Mutations in an antibody Fv designed against a bacterial four-helix bundle protein

The starting design is an antibody Fv that sits across a mostly helical surface of its target, a bacterial four-helix bundle protein. The light chain covers an alanine-rich helix near the N-terminus and reaches a later helical stretch, which it shares with the heavy chain.

Target sequence: MRVWSGGVALAEAVYAATRTFPEDERFGLTSQLRRAAVSIPSNIAEGWGRGSRADYRRFVIVARGSLYEVETQLLLSHRFGFLAQEAYADLRNQTQALSRQLQAMVRSLSASPQSP

Starting design: VH: EVQLQESGPSLVKPSQTLSLTCSVTGDSVTSNAWSWIRKFPGNKLEYMGYIDPFGRTDYHPSLKSRISITRDTSKNQYYLQLNSVTTEDTATYYCARSALRYWGQGTSVTVSS VL: DIVLTQSPATLSVTPGDSVSLSCRASQSISQYLHWYQQKSHESPRLLIKYASMLMSGIPSRFSGSGSGTDFTLSINSVETEDFGMYFCQQFLTNLTTFGGGTKLEIK

Predicted structure:
Amino acid sequence: MRVWSGGVALAEAVYAATRTFPEDERFGLTSQLRRAAVSIPSNIAEGWGRGSRADYRRFVIVARGSLYEVETQLLLSHRFGFLAQEAYADLRNQTQALSRQLQAMVRSLSASPQSP
Amino acid sequence: EVQLQESGPSLVKPSQTLSLTCSVTGDSVTSNAWSWIRKFPGNKLEYMGYIDPFGRTDYHPSLKSRISITRDTSKNQYYLQLNSVTTEDTATYYCARSALRYWGQGTSVTVSS
Amino acid sequence: DIVLTQSPATLSVTPGDSVSLSCRASQSISQYLHWYQQKSHESPRLLIKYASMLMSGIPSRFSGSGSGTDFTLSINSVETEDFGMYFCQQFLTNLTTFGGGTKLEIK
């Protein structure tokens, strides 16, 4: 599943990038970023396991919300100087690609099963 | 998909200004950050600098006094200007999108009398 | 500035050999290291992100390891298309730097 694999890769990259955040951020941006990043693939996997289209859509929408949280926290991390330009650019490119995939999934899961 | 293409002169005389253009398709020059990298004879790579989505720049300290990176949003292009070149500026010049996944093909520039 | 020292400068091998390429940083860069391959007349190709994360489409014979100052790119059973230059890159700082490269060539 491409979107799930993309979510896992983003979480791995967030863990790597946050290792150098200031110790003062242990319960701040470090914790918040890691939690939000892990939530994305977790909700995709749970939605898939629920066995209904409506439940799957609901969990994909939650995953999308977590992605927006990650995007905001990455920007803040960059603006505060915790995340250098090339690391921020990499993570932002990943979140933008994943955002397009999640938006497409939400649209697909909203369509009638009888629609082409 | 993102594609980048460098263009500009292949030969520049010492003390002149090197000007290169990067043409971008598949992305906007205002929605990402964009870099210039050069490769010297002998295969040494040097990151020259970048321009971010807000038009802010940051440059290699050794180039800071003579480099400028700019963009033109209407043409979806960004530019390198390197003043007062010497033979030590002879290199292959690459444009690349930040995170350096997407690179242009490179353009060879020789600085010689 | 963070200096990346790659060794060896040249590595001559026969297809089928397994090899390891070294990149050493002058100070800790945690996992902020990428590996690139550059073949003749081509642009650099990103192989591995964050020291160990293999890019999609890159053969599984490539792997990366290390953290801090010592990093390794490994190629199990080198194939003929693997010959070329390999660069490491640190991106801990806004002005990223590259290693001097390792040339992988046929024996």
């Amino acid at each position: 599943m491409r979107v799930w694999s993309g979510g896992v890769a983003l979480a791995e990259a967030v863990y790597a990038a946050t290792r150098t955040f200031p110790e003062d951020e242990r319960f701040g941006l470090t914790s918040q970023l890691r939690r939000a990043a892990v939530s994305i693939p977790s909700n995709i996997a749970e939605g898939w396991g629920r066995g209904s289209r409506a439940d799957y859509r609901r969990f994909v929408i939650v995953a999308r919300g977590s992605l927006y949280e990650v995007e905001t926290q990455l920007l803040l991390s960059h603006r505060f100087g915790f995340l250098a330009q090339e690391a921020y650019a990499d993570l932002r490119n990943q979140t933008q690609a994943l955002s397009r995939q999640l938006q497409a999934m939400v649209r697909s899961l909203s369509a009638s099963p009888q629609s082409p | 998909e993102v594609q980048l293409q460098e263009s500009g002169p292949s030969l520049v005389k010492p003390s002149q200004t090197l000007s290169l253009t990067c043409s971008v398709t598949g992305d906007s020059v205002t929605s990402n950050a964009w870099s210039w990298i050069r490769k010297f004879p002998g295969n040494k790579l040097e990151y020259m600098g970048y321009i971010d989505p807000f038009g802010r720049t940051d440059y290699h300290p050794s180039l800071k006094s003579r480099i400028s990176i700019t963009r033109d949003t209407s043409k979806n292009q960004y530019y390198l200007q390197l003043n007062s070149v010497t033979t030590e500026d002879t290199a292959t010049y690459y444009c690349a999108r930040s995170a350096l996944r997407y690179w242009g093909q490179g353009t060879s520039v020789t600085v010689s009398s | 500035d963070i200096v990346l020292t790659q060794s060896p400068a040249t590595l001559s091998v026969t297809p089928g050999d397994s090899v390891s390429l070294s990149c050493r940083a002058s100070q800790s860069i945690s996992q902020y290291l990428h590996w690139y391959q550059q073949k003749s007349h081509e642009s650099p190709r990103l192989l591995i992100k964050y020291a160990s994360m293999l890019m999609s489409g890159i053969p599984s014979r490539f792997s990366g390891s290390g953290s801090g100052t010592d990093f390794t790119l490994s190629i199990n059973s080198v194939e003929t298309e693997d010959f070329g230059m390999y660069f490491c890159q640190q991106f801990l700082t806004n002005l990223t730097t590259f290693g001097g490269g390792t040339k992988l060539e046929i024996k």

Binder residues carry the prefix H: or L: for the heavy or light chain and are numbered sequentially, not by an antibody scheme. Target residues have no prefix. All structures and outcomes here come from computed predictions of the interface, and no affinity has been measured.

Along the early helix, L:M53 rests on A9, E12 and A13, L:Y50 on A13, A16 and A17, and L:Y32 on A17 and the loop residue T20. In the later stretch, E86 takes hydrogen bonds from H:Y47, H:S98 and the backbone of H:A99, while D90 forms a salt bridge with L:K49 and a hydrogen bond with L:Y50. Each round mutates the best design so far, called the reference, and is compared with it.

Round 1 introduces L:S30G in CDR-L1, which is predicted to boost binding and is carried forward. The serine only grazes A16, R19 and T20, and the glycine grazes T20 alone. Nearby, L:Y50 trades its packing against A17 for packing against D90, and L:Y32 loses its hydrogen bond to T20. With so little direct contact, the benefit may come from glycine's backbone freedom letting the loop settle differently.

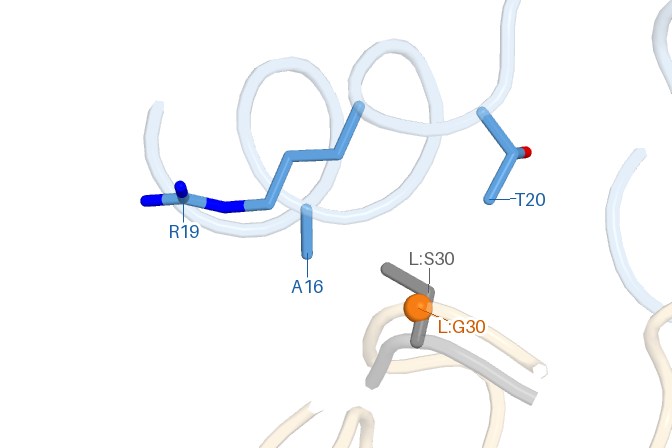
L:S30G beside A16, R19 and T20, with the old side chain in gray, the new residue in orange and target residues in blue. Dashes in these pictures mark polar contacts in a single prediction; the discussion ignores those that don't recur across predictions.

In round 2, L:Y32L in the same loop outperforms the reference in silico and is kept. The tyrosine lies against A17, T20 and A87 and hydrogen-bonds to the backbone of A17, whereas leucine retains only the packing on A17. Lost contacts do not explain a gain, but a smaller aliphatic side chain may fit this alanine-rich surface more comfortably than a rigid ring.

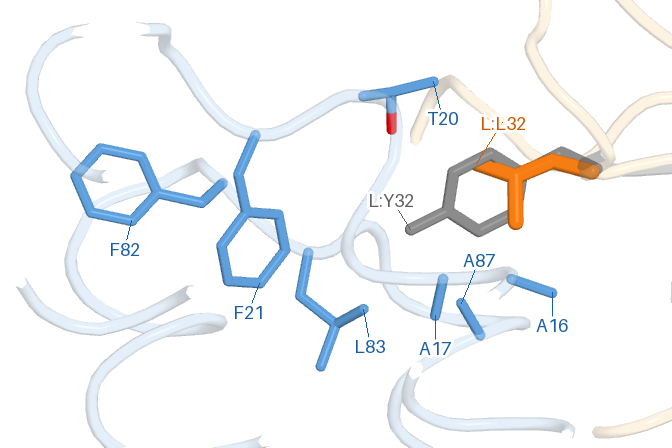
L:Y32L among target residues including A17, T20, L83 and A87.

Round 3 makes H:N32Q in CDR-H1, and predicted affinity is about the same, so the reference stands. Both amides hydrogen-bond to N93, and H:A99 picks up a contact with A89. The extra methylene appears to be tolerated without improving the bond.

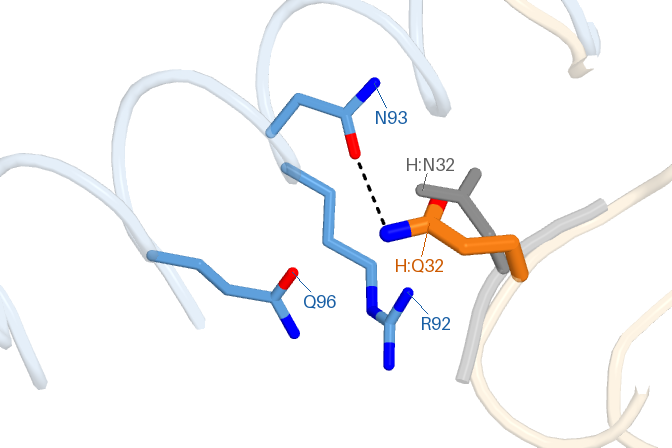
H:N32Q with R92, N93 and Q96.

H:Y50F, in CDR-H2, performs on a par with the reference in silico in round 4 and is not retained. Either ring leans on Q85, although L:N94 loses its packing against A84 in the mutant. The tyrosine hydroxyl seems to contribute little.

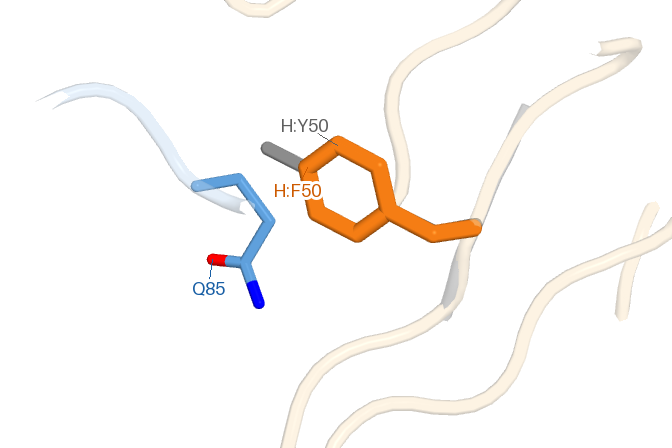
H:Y50F next to Q85.

Round 5 tests L:Q31L in CDR-L1, which leaves predicted binding essentially unchanged and is set aside. Glutamine lies against A16 and R19 and hydrogen-bonds to R19. Leucine keeps the packing without the bond, suggesting that nonpolar contact serves about as well here.

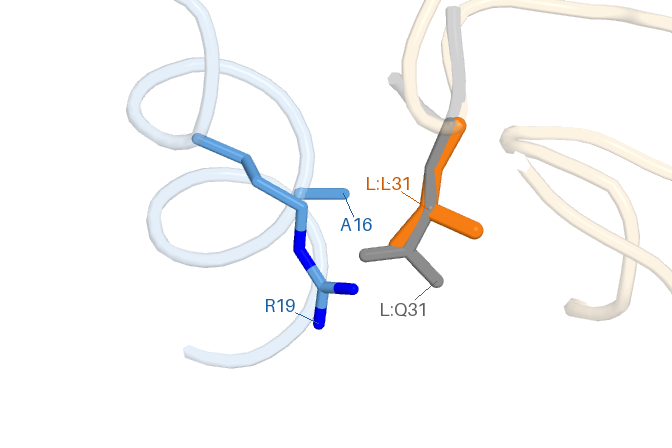
L:Q31L with A16 and R19.

With H:S31D in CDR-H1, the round 6 design is about as likely to bind as the reference, by the model, and serine stays. The hydrogen bond to R92 comes from the binder's backbone and survives the change, while H:A99 gains contact with A89. The new carboxylate forms no salt bridge, which may be why its charge brings no benefit.

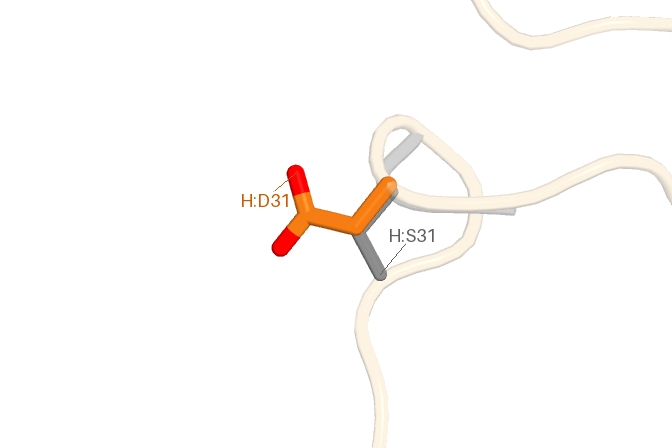
H:S31D, with no target residue near enough to be drawn.

Round 7 brings H:A99G in CDR-H3, with no appreciable change in predicted affinity or replacement of the reference. The backbone hydrogen bond to E86 persists, but packing against D90 disappears with the methyl group. A new hydrogen bond from H:S35 to E86, and packing of H:L100 against the same glutamate, may offset that loss.

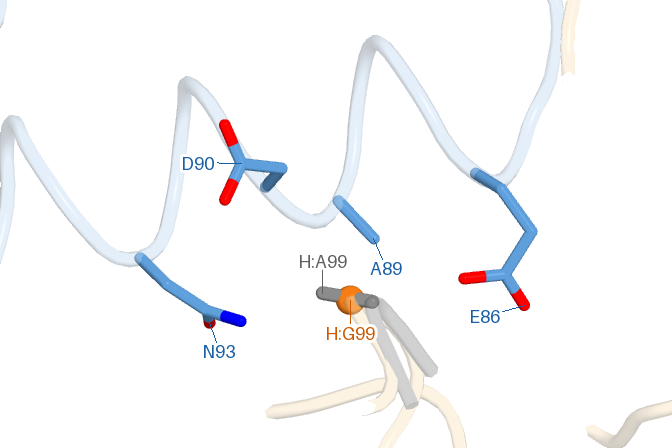
H:A99G with E86, A89, D90 and N93.

Round 8 combines H:P53E, L:Q31L and L:F91V, and predicted affinity is higher, making this the new reference. In CDR-H2, a proline with no consistent target contact gives way to a glutamate that forms a salt bridge with R92. L:L31 again packs against A16 and R19 without the hydrogen bond. In CDR-L3, valine keeps the phenylalanine's contact with E86 but not with A87. H:A99 also settles against A89, and H:L100 against E86. The new charge pair is a plausible contributor, as is the reduced bulk beside E86, but neither is tested separately. Only L:Q31L has been tried alone, and it was neutral.

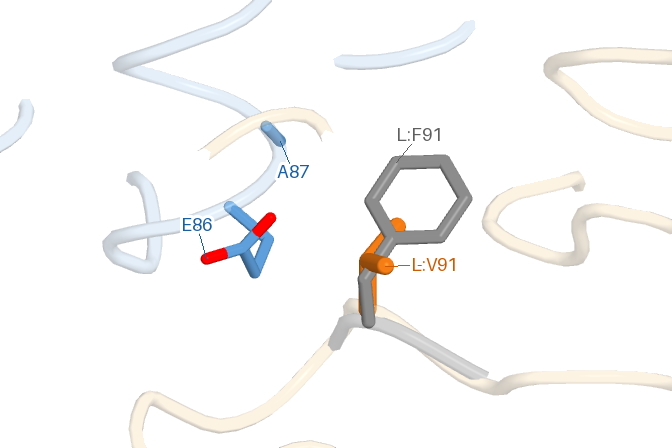
L:F91V beside E86 and A87.

In round 9, H:S31Q is predicted neither to boost nor to diminish binding, and it is dropped. Like serine and aspartate, glutamine bonds to R92 through its backbone, which suggests that the side chain matters little. Neighboring H:N32 loses its hydrogen bond to N93 at no evident cost.

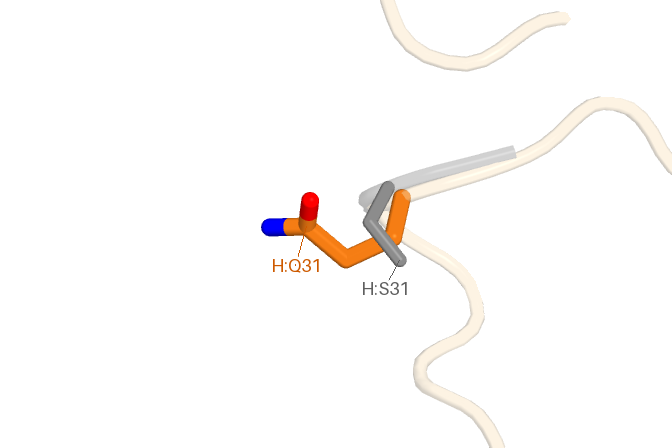
H:S31Q, with no target residue within drawing distance.

Round 10 makes L:T93S in CDR-L3 and roughly matches the reference in silico, so threonine remains. Both residues merely brush A84, and the deleted methyl group has no apparent role at the interface.

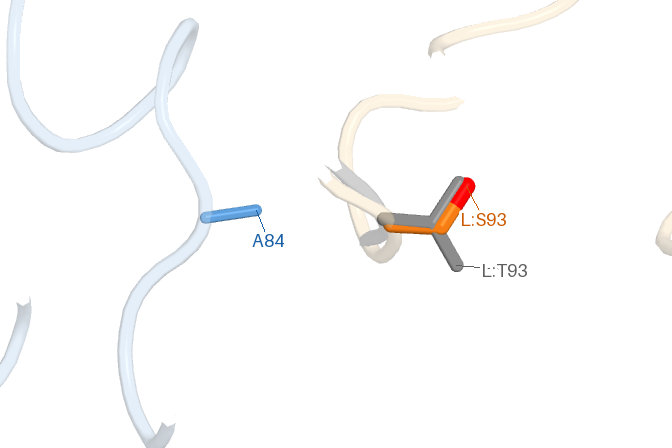
L:T93S near A84.

Round 11 joins H:R56K, H:S98A and L:N94G, and predicted affinity holds level, leaving the reference in place. In CDR-H2, the arginine sits close to the like-charged R79, whereas lysine makes no lasting target contact. In CDR-H3, alanine gives up the serine's hydrogen bond to E86, and H:Y47 and H:L100 lose their hold on that residue too. In CDR-L3, glycine forfeits packing against A84 and a hydrogen bond to the Q85 backbone. Relief of charge repulsion may balance these losses, or the lost contacts may be worth little; the combination cannot distinguish the two.

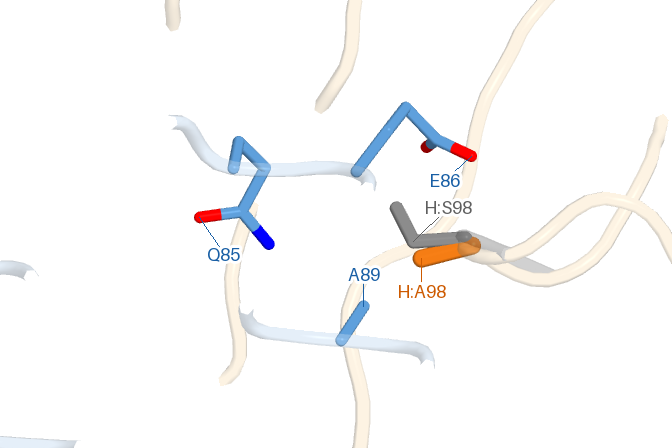
H:S98A with Q85, E86 and A89.

L:N94H, in round 12, is no more or less likely to bind, by the model, and is not adopted. Histidine only skims A84 and Q85, losing the asparagine's packing and its hydrogen bond to the target backbone. Together with the glycine variant, this suggests that those interactions are dispensable.

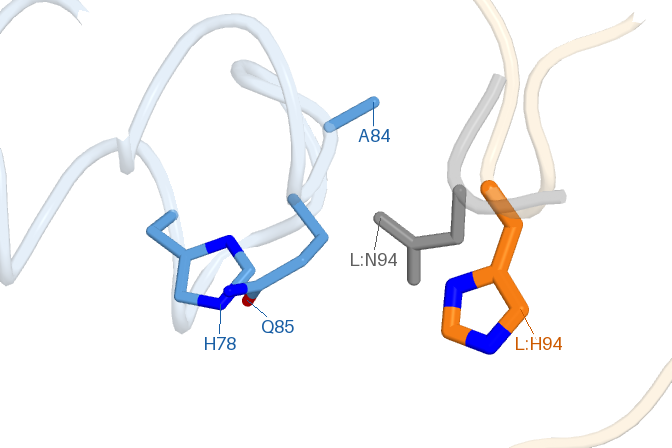
L:N94H with H78, A84 and Q85.

Round 13 applies L:I29E, L:M53N and L:V91K, a set that underperforms in silico by a wide margin and is discarded. In CDR-L1, glutamate has the same marginal contact with T20 as isoleucine, but puts a charge at a position that often supports the loop from within. In CDR-L2, asparagine loses the methionine's packing against A9, E12 and A13. In CDR-L3, lysine lies against A87 as well as E86, yet forms no salt bridge. Lost nonpolar contact and poorly compensated charges could each be costly, and no single mutation can be assigned the blame.

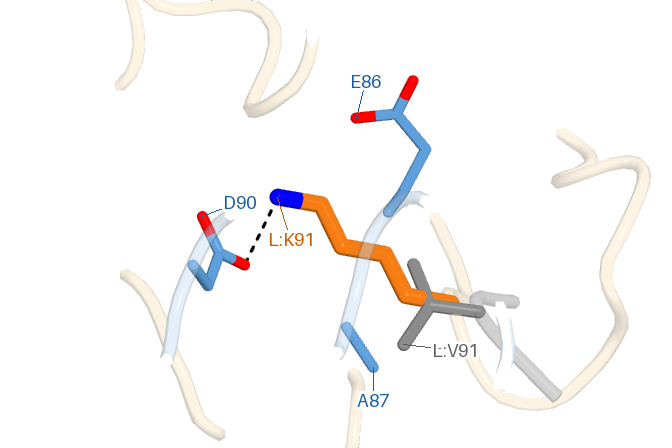
L:V91K with E86, A87 and D90.

Round 14 tests L:L32F, which is predicted to diminish binding, so leucine stays. Phenylalanine reaches beyond A17 to T20, L83 and A87, but L:M53 loses contact with A9 and L:L92 with T20. Since leucine fares better than both tyrosine and phenylalanine, an aromatic ring may be too bulky here for the light chain to seat well, even though it touches more of the target.

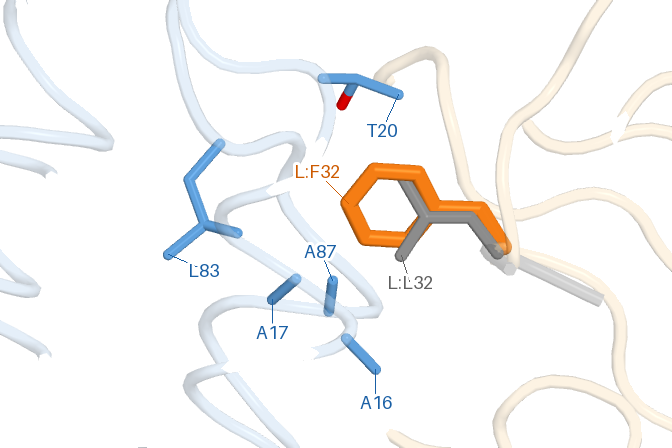
L:L32F with A16, A17, T20, L83 and A87.

In round 15, L:M53L gives about the same predicted affinity and is not carried forward. Leucine still covers E12 and A13, though it no longer reaches A9. Unlike the asparagine of round 13, it preserves most of the packing, consistent with a preference for a hydrophobic side chain rather than for methionine specifically.

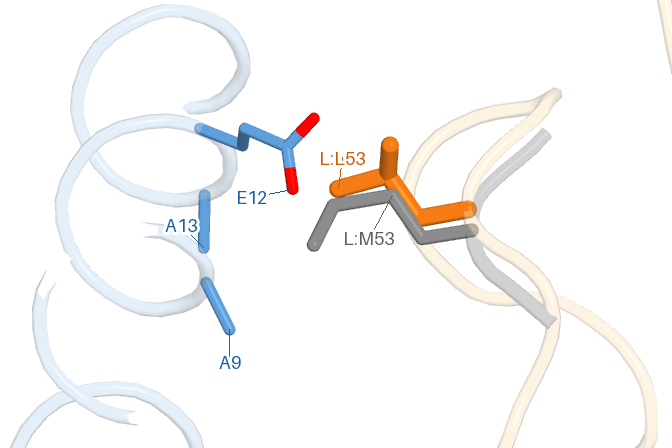
L:M53L with A9, E12 and A13.

Round 16 introduces L:L92F in CDR-L3, which ties with the reference in silico and does not replace it. Both side chains rest on T20, while H:L100 loses its packing against E86 and L:N94 against A84. The larger hydrophobe seems to be accommodated without any net advantage.

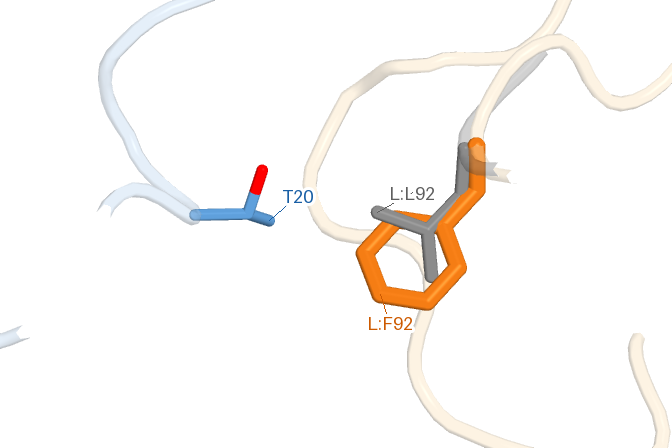
L:L92F next to T20.

The best design overall is the one from round 8, which carries H:P53E, L:S30G, L:Q31L, L:Y32L and L:F91V. Its predicted affinity is far higher than that of the starting design, and its interface is modelled with confidence.

Final design: VH: EVQLQESGPSLVKPSQTLSLTCSVTGDSVTSNAWSWIRKFPGNKLEYMGYIDEFGRTDYHPSLKSRISITRDTSKNQYYLQLNSVTTEDTATYYCARSALRYWGQGTSVTVSS VL: DIVLTQSPATLSVTPGDSVSLSCRASQSIGLLLHWYQQKSHESPRLLIKYASMLMSGIPSRFSGSGSGTDFTLSINSVETEDFGMYFCQQVLTNLTTFGGGTKLEIK

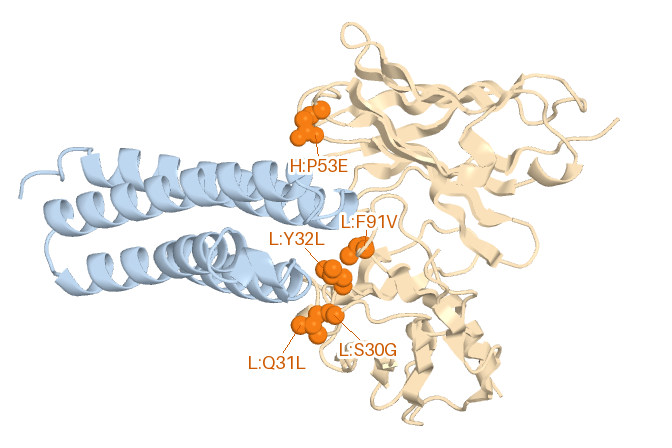
The final complex, with the target in pale blue, the binder in pale orange and the side chains that differ from the start as orange spheres.

Against this target, the predictions favor nonpolar packing along the alanine-rich helix and polar or charged partners for the later stretch. On the first surface, that means a flexible glycine at L:30, leucine rather than an aromatic ring at L:32, and methionine or leucine at L:53. Glutamine or leucine serves at L:31, and leucine or phenylalanine at L:92. On the second, the best design surrounds E86 with H:Y47, H:S98 and the H:A99 backbone, although the side-chain bonds were lost without net penalty in one combination. It pairs D90 with L:K49 and L:Y50, neither of which was varied. An acidic H:53 facing R92 and a compact hydrophobic L:91 are favored as part of a joint change, while the substitutions tried at H:31, H:32, H:50, H:99, L:93 and L:94 make little difference. Besides extra bulk at L:32, the predictions argue most strongly against combining charges at L:29 and L:91 with a short polar residue at L:53.